# Mutating a nanobody against a Sneathiella UPF0235 protein

The target is the UPF0235 protein GQF03_13670 from Sneathiella.

Target sequence: MTLPIRKSDDGVLLDIRLSPNAAQNRIETIFIDGEGRPRLKVKVTAVPEKGKANGALVKLLSKSIKHARGSFDIIAGKLDRNKTVLVKGDPSETEAELKLWLEQF

Starting nanobody, numbered sequentially along the chain: QVQLQESGGGLVQAGGSLRLSCAASGSFLHIYETDWDRQAPGKQRELVATINSRGNTSYADSVKGRFTISRDNAKNTVYLQMNSLKPEDTAVYYCNALIKLERNLWYEYWGQGTQVTVSS

Predicted structure:
Amino acid sequence: MTLPIRKSDDGVLLDIRLSPNAAQNRIETIFIDGEGRPRLKVKVTAVPEKGKANGALVKLLSKSIKHARGSFDIIAGKLDRNKTVLVKGDPSETEAELKLWLEQF
Amino acid sequence: QVQLQESGGGLVQAGGSLRLSCAASGSFLHIYETDWDRQAPGKQRELVATINSRGNTSYADSVKGRFTISRDNAKNTVYLQMNSLKPEDTAVYYCNALIKLERNLWYEYWGQGTQVTVSS
């Protein structure tokens, strides 16, 4: 299964499709987007206005992956539903951890 | 091969109504979720409304109380009823859906879009 992650020098990049204004904060499923890229679908109750949905995304990822909120940076797509999140840490250890975490979706 | 086809767009006066349709055709197993997005000139595409396979819906704040998303499973068609339209609703409206073709993998499909123009 193609996973929405790739290693980087500072950790692991995680590709997200964010849906704001949802009924619940929830990490949904992996899908292949229209360009053939895998993405993790995430829903947040927060509105899309500057920073609120992004903050909710980081909070939800932090709780689910069990890493401090400071371990997550949105490095691309801050104003876009398609986002790239850097999960900071040792690239190989973080990748192994995220592969296990992604199995539940 | 799966295709999504939008219809129902057009020109309407402020305060009026339109009903958009998004019909799915082709060979597939299940539709997980269907969204309506819109994009106005010079703006980024925004999520307007969502309906999932369980019938749960959500809406952007800017359209709550005015727009209703619904689904007819027999026709594989999702509708967006747009009431009390405002000039700010002017945009190209796109449907997209996450569709299962095989096994445990979901694929995203987009329609071509339908223009909605709301005159003042």
């Amino acid at each position: 299964m193609t996973l929405p992650i790739r290693k980087s020098d500072d950790g692991v990049l995680l590709d997200i499709r964010l849906s704001p204004n949802a009924a619940q904060n929830r990490i949904e499923t992996i899908f292949i987007d229209g360009e053939g890229r895998p993405r993790l679908k995430v829903k947040v109750t927060a509105v899309p206005e500057k920073g609120k949905a992004n903050g909710a995304l980081v909070k939800l990822l932090s709780k689910s992956i069990k890493h401090a909120r400071g371990s997550f940076d949105i490095i691309a797509g801050k104003l876009d539903r398609n986002k790239t999140v850097l999960v900071k840490g040792d690239p190989s250890e973080t990748e192994a951890e995220l592969k296990l975490w992604l199995e539940q979706f | 091969q799966v295709q999504l086809q939008e219809s129902g767009g057009g020109l309407v006066q402020a305060g009026g109504s339109l009903r958009l349709s998004c019909a799915a055709s082709g060979s597939f197993l299940h539709i997980y979720e269907t969204d309506w997005d819109r994009q106005a000139p010079g703006k980024q595409r925004e999520l307007v409304a969502t309906i999932n396979s369980r019938g749960n819906t959500s809406y952007a704040d800017s359209v709550k109380g005015r727009f209703t998303i619904s689904r007819d499973n027999a026709k594989n068609t999702v509708y967006l009823q747009m009431n009390s339209l405002k000039p700010e609703d002017t945009a190209v409206y796109y449907c997209n859906a996450l569709i299962k073709l095989e096994r445990n993998l979901w694929y995203e499909y987009w329609g071509q879009g339908t223009q909605v123009t709301v005159s003042s």

All structures and effects on binding described here come from computer prediction rather than from laboratory measurement.

## Step 1: L98D

Leu98, in the nanobody's CDR3, rests against the target's Phe31 and Lys41. With L98D, predicted binding suffers badly, and the starting design remains the baseline.

The variant has no reliable modelled pose. Aspartate might pair with a lysine, but burying its charge beside a phenylalanine ring probably costs more than that pairing could return.

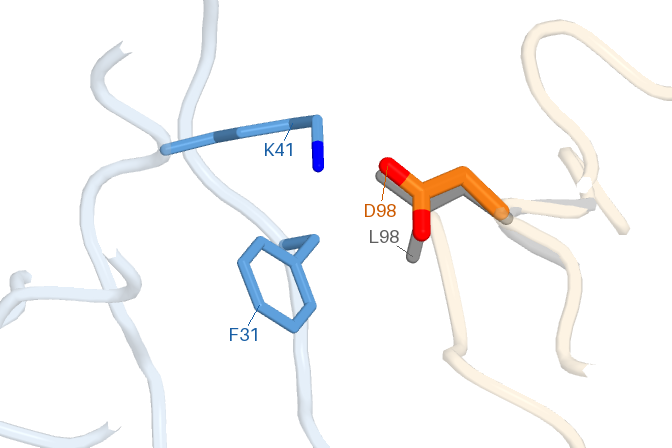
L98D overlaid on the baseline pose near Phe31 and Lys41, with the old side chain gray, the new one orange and target residues blue. Here and below, any dashes link polar atoms that lie close in one sampled model; some don't hold up in repeat predictions, and the text doesn't count them.

## Step 2: Y107F/E108D

In CDR3, Tyr107 lies against the target's Ile32. Its neighbor Glu108 forms a salt bridge with the target's Arg17, contacts Phe31 and Asp33, pairs backbone to backbone with Ile32, and hydrogen-bonds to the Gly34 backbone. Predicted affinity is sharply down for Y107F/E108D, so the baseline stands.

Phe107 still meets Ile32, and Asp108 keeps everything except the Gly34 bond. Shorter reach at 108 may matter, but this pair alone cannot separate the two mutations.

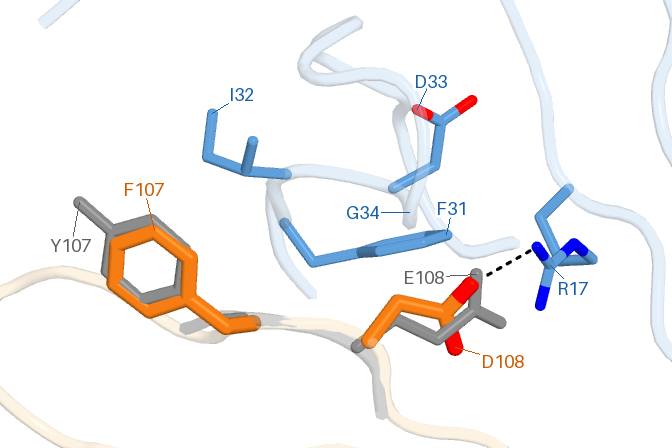
Y107F/E108D with the target's Arg17 and Phe31 through Gly34.

## Step 3: N104H

Asn104, also in CDR3, has no consistent contact with the target. As a variant of the baseline, N104H is predicted to bind about equally well, and it is not retained.

Histidine finds no steady partner either, which probably explains why the exchange matters so little.

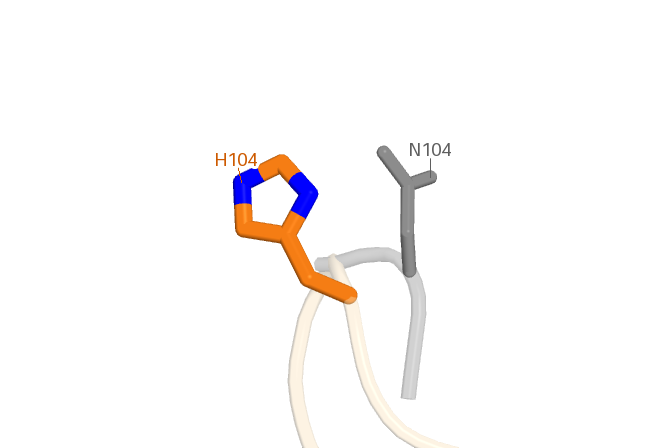
N104H, with no target residue near enough to draw.

## Step 4: E108D

Here the nanobody's Glu108, which reaches the target's Arg17 and the stretch from Phe31 to Gly34, is shortened on its own. With E108D, predicted binding suffers, though less than in step 2, and glutamate stays.

The Arg17 salt bridge survives, but the Gly34 hydrogen bond disappears. Aspartate carries the same charge on a chain one carbon shorter, so length appears to count here. The comparison also suggests that Y107F adds a penalty in step 2, although its contacts do not show why.

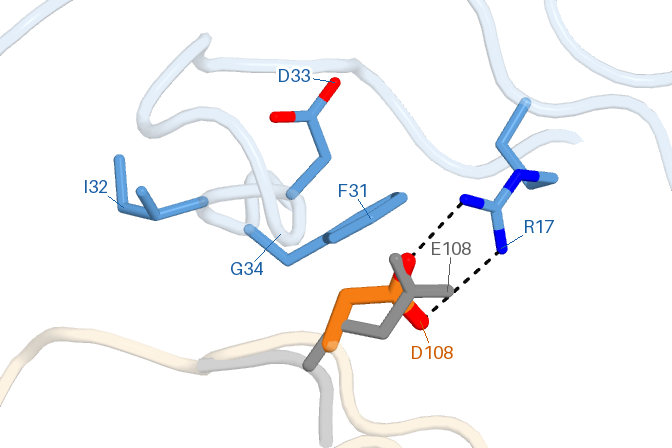
E108D with the target's Arg17 and Phe31 through Gly34.

## Step 5: Y107R/E108D

Arginine replaces the nanobody's Tyr107, which lies on the target's Ile32, while aspartate replaces Glu108, the partner of Arg17. Computed affinity falls steeply for Y107R/E108D, and neither mutation is kept.

Arg107 still touches Ile32, and this time Asp108 holds even the Gly34 bond, so lost contacts do not account for the result. Since the drop exceeds that of E108D alone, a flexible, charged side chain may be a poor substitute for tyrosine beside isoleucine.

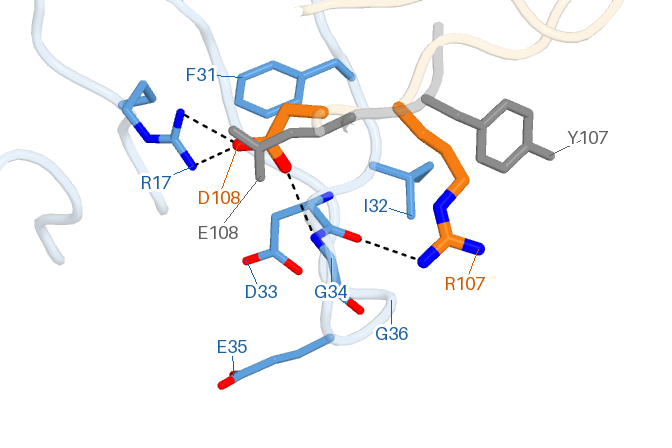
Y107R/E108D with the target's Arg17 and Phe31 through Gly36.

## Step 6: E33Y/E108F

Glu33, in CDR1, forms salt bridges with the target's Lys41 and Lys43, while sitting near the like-charged Glu28. Glu108 bridges to Arg17. As a variant of the baseline, E33Y/E108F is a far weaker predicted binder and is discarded.

No dependable pose emerges. Aromatic rings cannot reproduce those salt bridges, so the likely cause is lost charge pairing, in unknown proportions between the two sites.

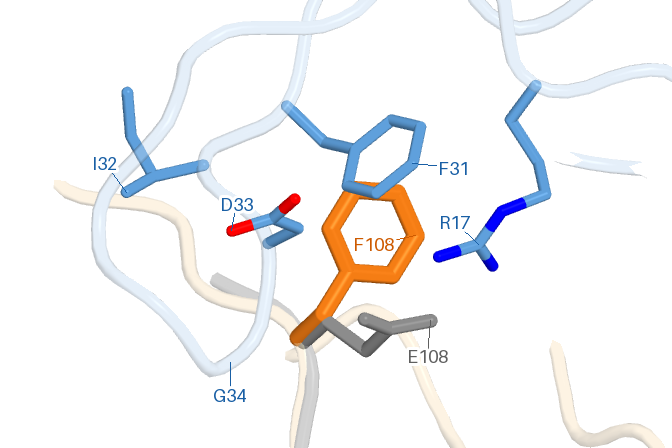
E108F overlaid on the baseline pose, with the target's Arg17 and Phe31 through Gly34.

## Step 7: D35E/E108D

Asp35, in CDR1, pairs with the target's Arg81. It is lengthened while Glu108, the partner of Arg17, is shortened. With D35E/E108D, predicted binding suffers, and the baseline is unchanged.

Glu35 keeps Arg81, adds a salt bridge to Lys41 and hydrogen-bonds to Ser19. The nanobody's Tyr32 now leans on the target's Glu28, and Glu33 is no longer close to that acid. Asp108 again misses Gly34. The outcome resembles that of E108D alone, so the extra contacts seem to buy little.

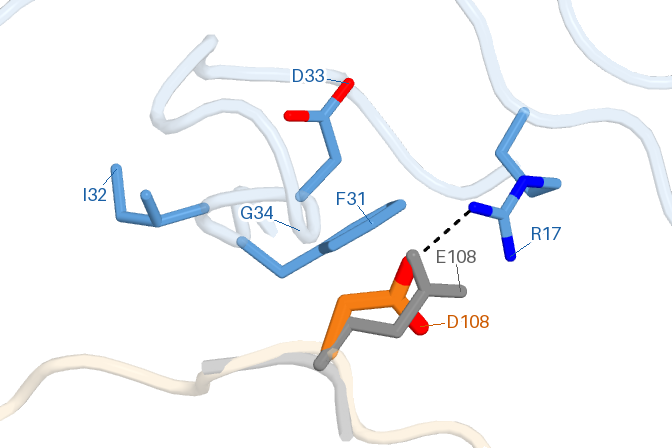
E108D with the target's Arg17 and Phe31 through Gly34.

## Step 8: Y59V/E108D

Tyr59, in CDR2, only grazes the target's Asn21. Its replacement accompanies the shortening of Glu108 beside Arg17 and Gly34. Predicted affinity is far lower for Y59V/E108D, which is set aside.

Val59 still grazes Asn21, Asp108 loses the Gly34 bond, and the nanobody's Asp35 gains a salt bridge with Lys41. These contacts do not explain why the pair fares worse than E108D alone.

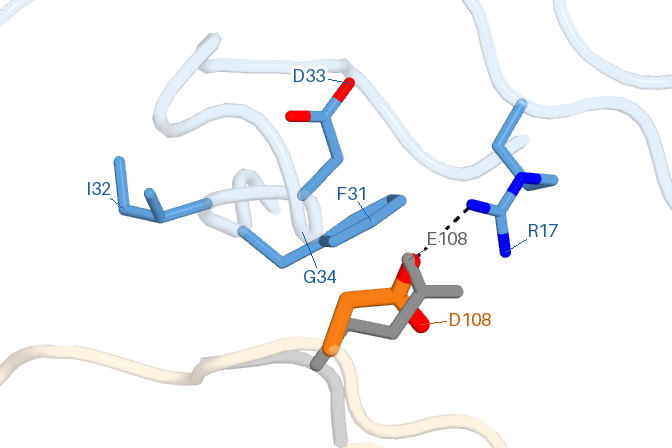
E108D beside the target's Arg17, Phe31, Ile32, Asp33 and Gly34.

## Step 9: Y32W/Y107D

Tyr32, in CDR1, hydrogen-bonds to the target's Glu28, and Tyr107 covers Ile32. As a variant of the baseline, Y32W/Y107D is expected to bind much more weakly, so both tyrosines stay.

The prediction cannot place this variant with confidence. Tryptophan is bulkier and lacks tyrosine's hydroxyl, while aspartate offers a charge to a hydrophobic partner. Either change could be responsible.

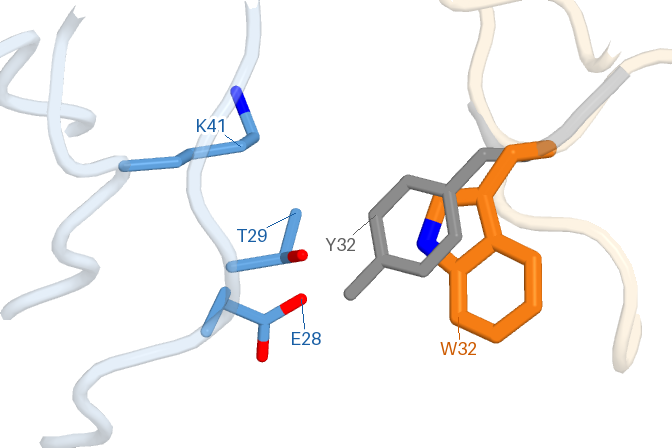
Y32W overlaid on the baseline pose, with the target's Glu28, Thr29 and Lys41.

## Step 10: W106V

Trp106, in CDR3, sits against the target's Phe31 and makes a backbone hydrogen bond with Ile32. With W106V, predicted binding is essentially unaffected, and the baseline stands.

Valine preserves both interactions. Elsewhere, the nanobody's Asp35 gains a salt bridge to Lys41 as Leu98 loses touch with that lysine. The large ring appears dispensable, perhaps because the backbone does much of the work at this position.

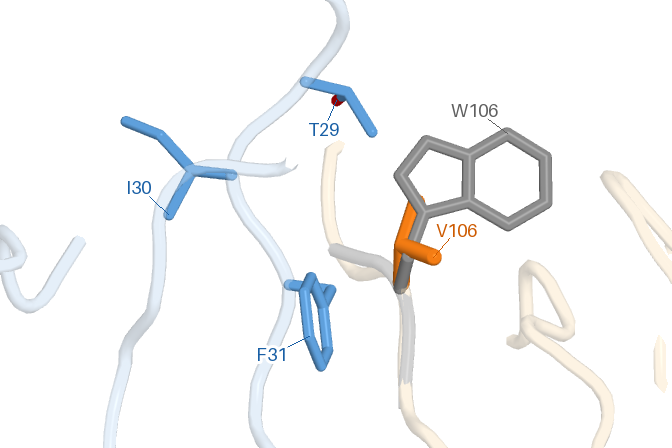
W106V with the target's Thr29, Ile30 and Phe31.

## Step 11: L29F/R54G

Neither Leu29 in CDR1 nor Arg54 in CDR2 touches the target consistently. Computed affinity is flat for L29F/R54G, and the pair is not carried forward.

Phe29 and Gly54 make no lasting contacts either. Even large changes in size and charge seem tolerable at positions that do not engage the target.

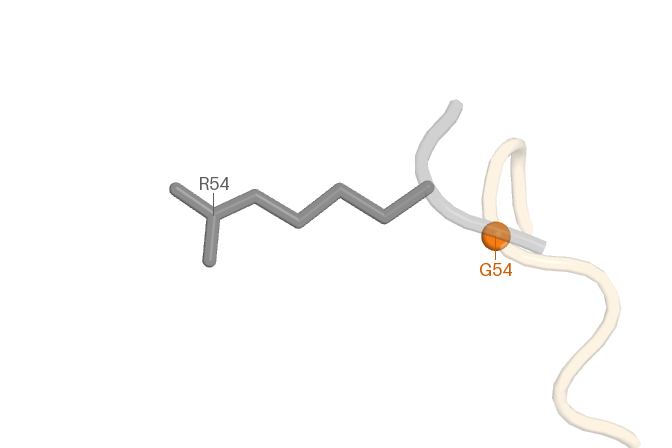
R54G, with no target residue within drawing range.

## Step 12: L105W/E108L

Leu105, in CDR3, contacts the target's Ile32, while Glu108 ties the loop to Arg17 and Gly34. As a variant of the baseline, L105W/E108L is a much weaker predicted binder and is dropped.

There is no trustworthy pose to inspect. Leucine at 108 cannot form the salt bridge, and tryptophan at 105 may crowd its surroundings, but their effects cannot be separated.

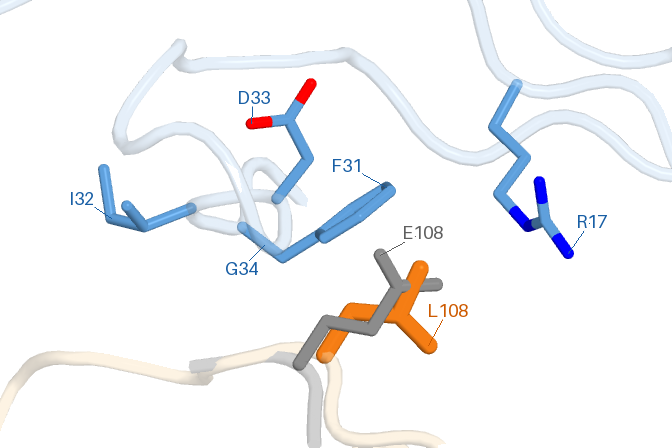
E108L with the target's Arg17 and Phe31 through Gly34.

## Step 13: L105F/E108Q

The same nanobody positions change again: Leu105 beside the target's Ile32, and Glu108 opposite Arg17. With L105F/E108Q, predicted binding suffers heavily, and the baseline holds.

Again the model finds no convincing arrangement. Glutamine has nearly the shape of glutamate without its charge, so the result fits a need for an acid at 108. The added ring at 105 remains an alternative explanation.

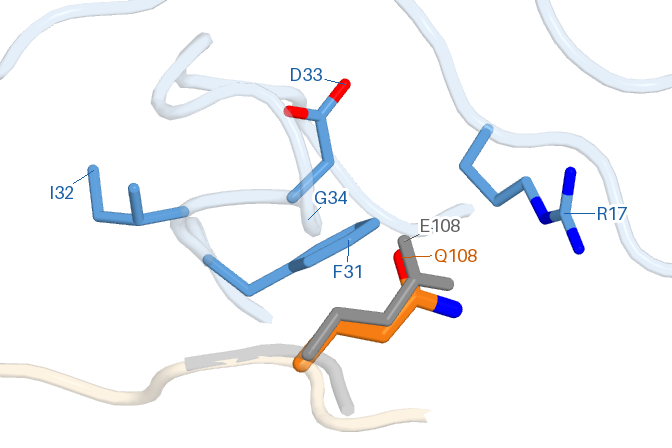
E108Q with the target's Arg17 and Phe31 through Gly34.

## Step 14: Y59S/L98Y

The nanobody's Tyr59 brushes the target's Asn21, and Leu98 rests on Phe31 and Lys41. Predicted affinity stays roughly level for Y59S/L98Y, so neither mutation is adopted.

Ser59 remains marginal. Tyr98 keeps both of leucine's contacts and adds a hydrogen bond to Arg17. Unless the two effects cancel, position 98 accepts a larger, mostly nonpolar side chain. Position 59 does not seem to require a ring here, which leaves step 8 unexplained.

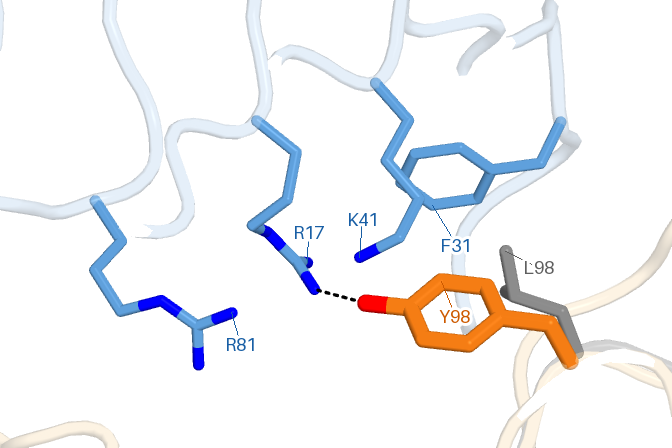
L98Y with the target's Arg17, Phe31, Lys41 and Arg81.

## Step 15: S58D/Y107R

Ser58, in CDR2, lightly touches the target's Asn21, Ala22 and Ala23, while Tyr107 lies on Ile32. As a variant of the baseline, S58D/Y107R is predicted to bind far less well, and it is discarded.

Asp58 skims only Asn21, Arg107 still meets Ile32, and the framework residue Leu47 loses contact with the target's Ser19. Y107R also appears in the steep drop of step 5, which makes it a suspect, though an acid without a positive partner at 58 could contribute.

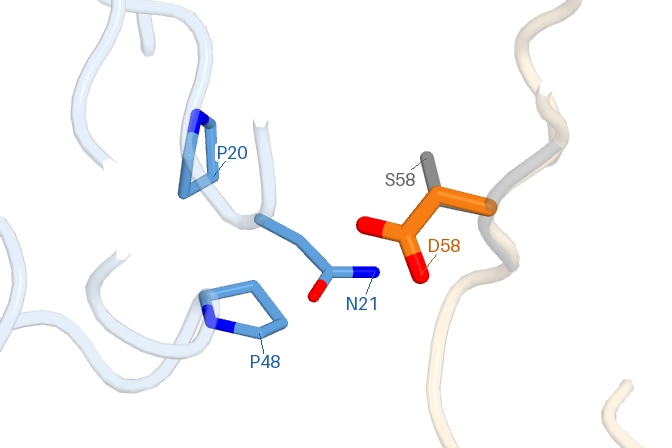
S58D with the target's Pro20, Asn21 and Pro48, the baseline binder being overlaid on the new pose.

## Step 16: L98I/W106K

In CDR3, Leu98 contacts the target's Phe31 and Lys41, and Trp106 contacts Phe31 while bonding to the Ile32 backbone. With L98I/W106K, predicted binding improves, and this variant becomes the baseline.

Ile98 keeps leucine's partners. Lys106 preserves tryptophan's interactions and also lies against Thr29 and hydrogen-bonds to it. Lysine's hydrocarbon stem can cover a nonpolar surface while its tip reaches a polar group. That is a plausible source of the gain, but isoleucine may also fit better, and neither mutation is tested alone.

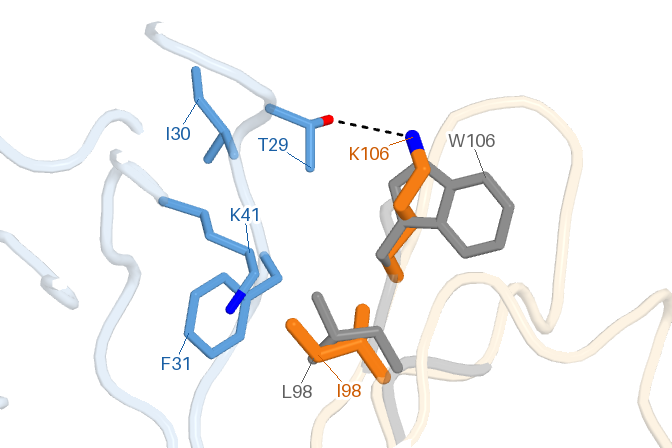
L98I/W106K with the target's Thr29, Ile30, Phe31 and Lys41.

## Step 17: S58F

In the current baseline, the nanobody's Ser58 makes only glancing contact with the target's Asn21 and Ala22. Predicted affinity is up for S58F, which joins L98I/W106K in a new baseline.

Phe58 settles against Pro20 and Asn21, and the nanobody's Leu47 also comes to rest on Pro20. Aromatic rings stack well on proline, so this small hydrophobic cluster probably drives the gain. It apparently outweighs two losses at the target's Arg81: the salt bridge from Asp35 and the contact from Leu47.

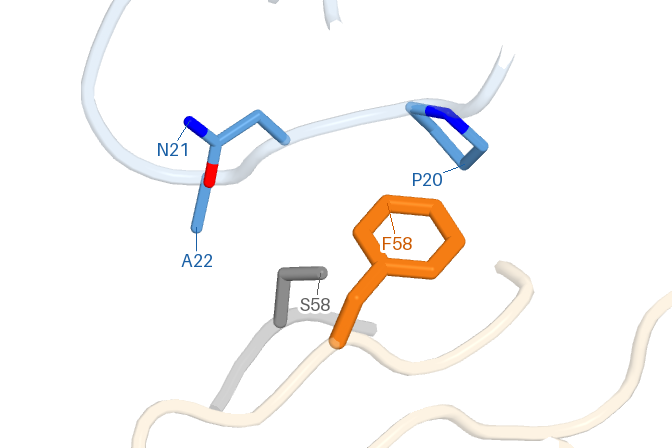
S58F with the target's Pro20, Asn21 and Ala22.

## Step 18: Y32N/I98Y

The nanobody's Tyr32 now touches the target's Thr29 as well as hydrogen-bonding to Glu28, and Ile98 lies on Phe31 and Lys41. As a variant of the baseline, Y32N/I98Y is a far weaker predicted binder, so the baseline is kept.

No credible pose results. Tyrosine at 98 is tolerated in step 14, which points toward Asn32, perhaps too short to reach Glu28. The surrounding sequence has since changed, however, so Tyr98 cannot be cleared.

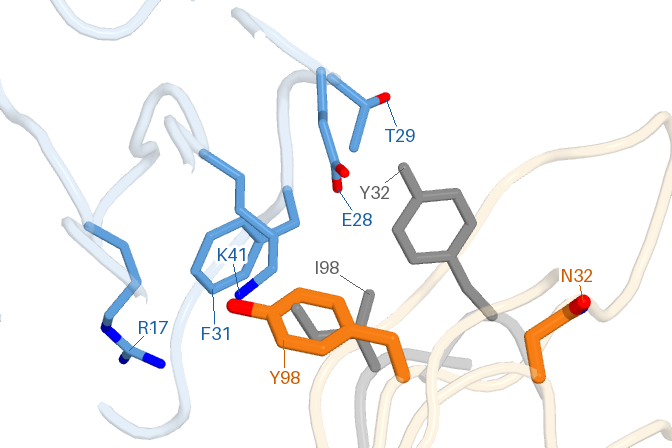
Y32N/I98Y overlaid on the baseline pose, with the target's Arg17, Glu28, Thr29, Phe31 and Lys41.

## The resulting design

The best design carries S58F/L98I/W106K. It has a confidently modelled interface and is predicted to bind far better than the starting nanobody.

Final sequence: QVQLQESGGGLVQAGGSLRLSCAASGSFLHIYETDWDRQAPGKQRELVATINSRGNTFYADSVKGRFTISRDNAKNTVYLQMNSLKPEDTAVYYCNAIIKLERNLKYEYWGQGTQVTVSS

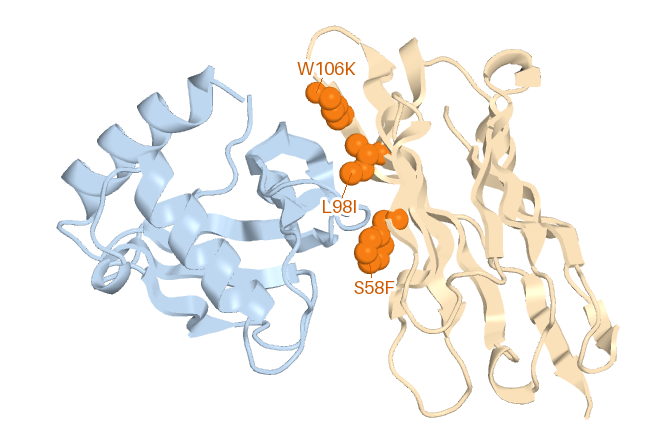
The final complex, with the target pale blue, the nanobody pale orange and the mutated side chains as orange spheres.

## What this target wants from a binder

The predictions favor a CDR3 that runs along the target strand containing Phe31 and Ile32, with backbone hydrogen bonds from nanobody positions 106 and 108. Glutamate is preferred at 108, where it reaches both Arg17 and Gly34. Tyrosine is preferred at 107 and a mostly nonpolar side chain at 98. Position 106 is more permissive, and Ile98 with Lys106 is the best combination tried.

Around this core, the favored design places Phe58 and Leu47 against the target's Pro20, and Tyr32 against Glu28 and Thr29. Its acids face the target's basic residues, with Glu33 meeting Lys41 and Lys43, and Asp37 meeting Arg81. The individual worth of Tyr32, Glu33, Asp37 and Leu47 remains untested.

The predictions argue against aspartate at 98 and against shortening Glu108. Removing the charge at 108 and replacing Tyr32 or Tyr107 also look unfavorable, although that evidence comes from paired mutations. The changes tried at 29, 54 and 104 offer no computed benefit, and additional polar contacts alone do not guarantee one.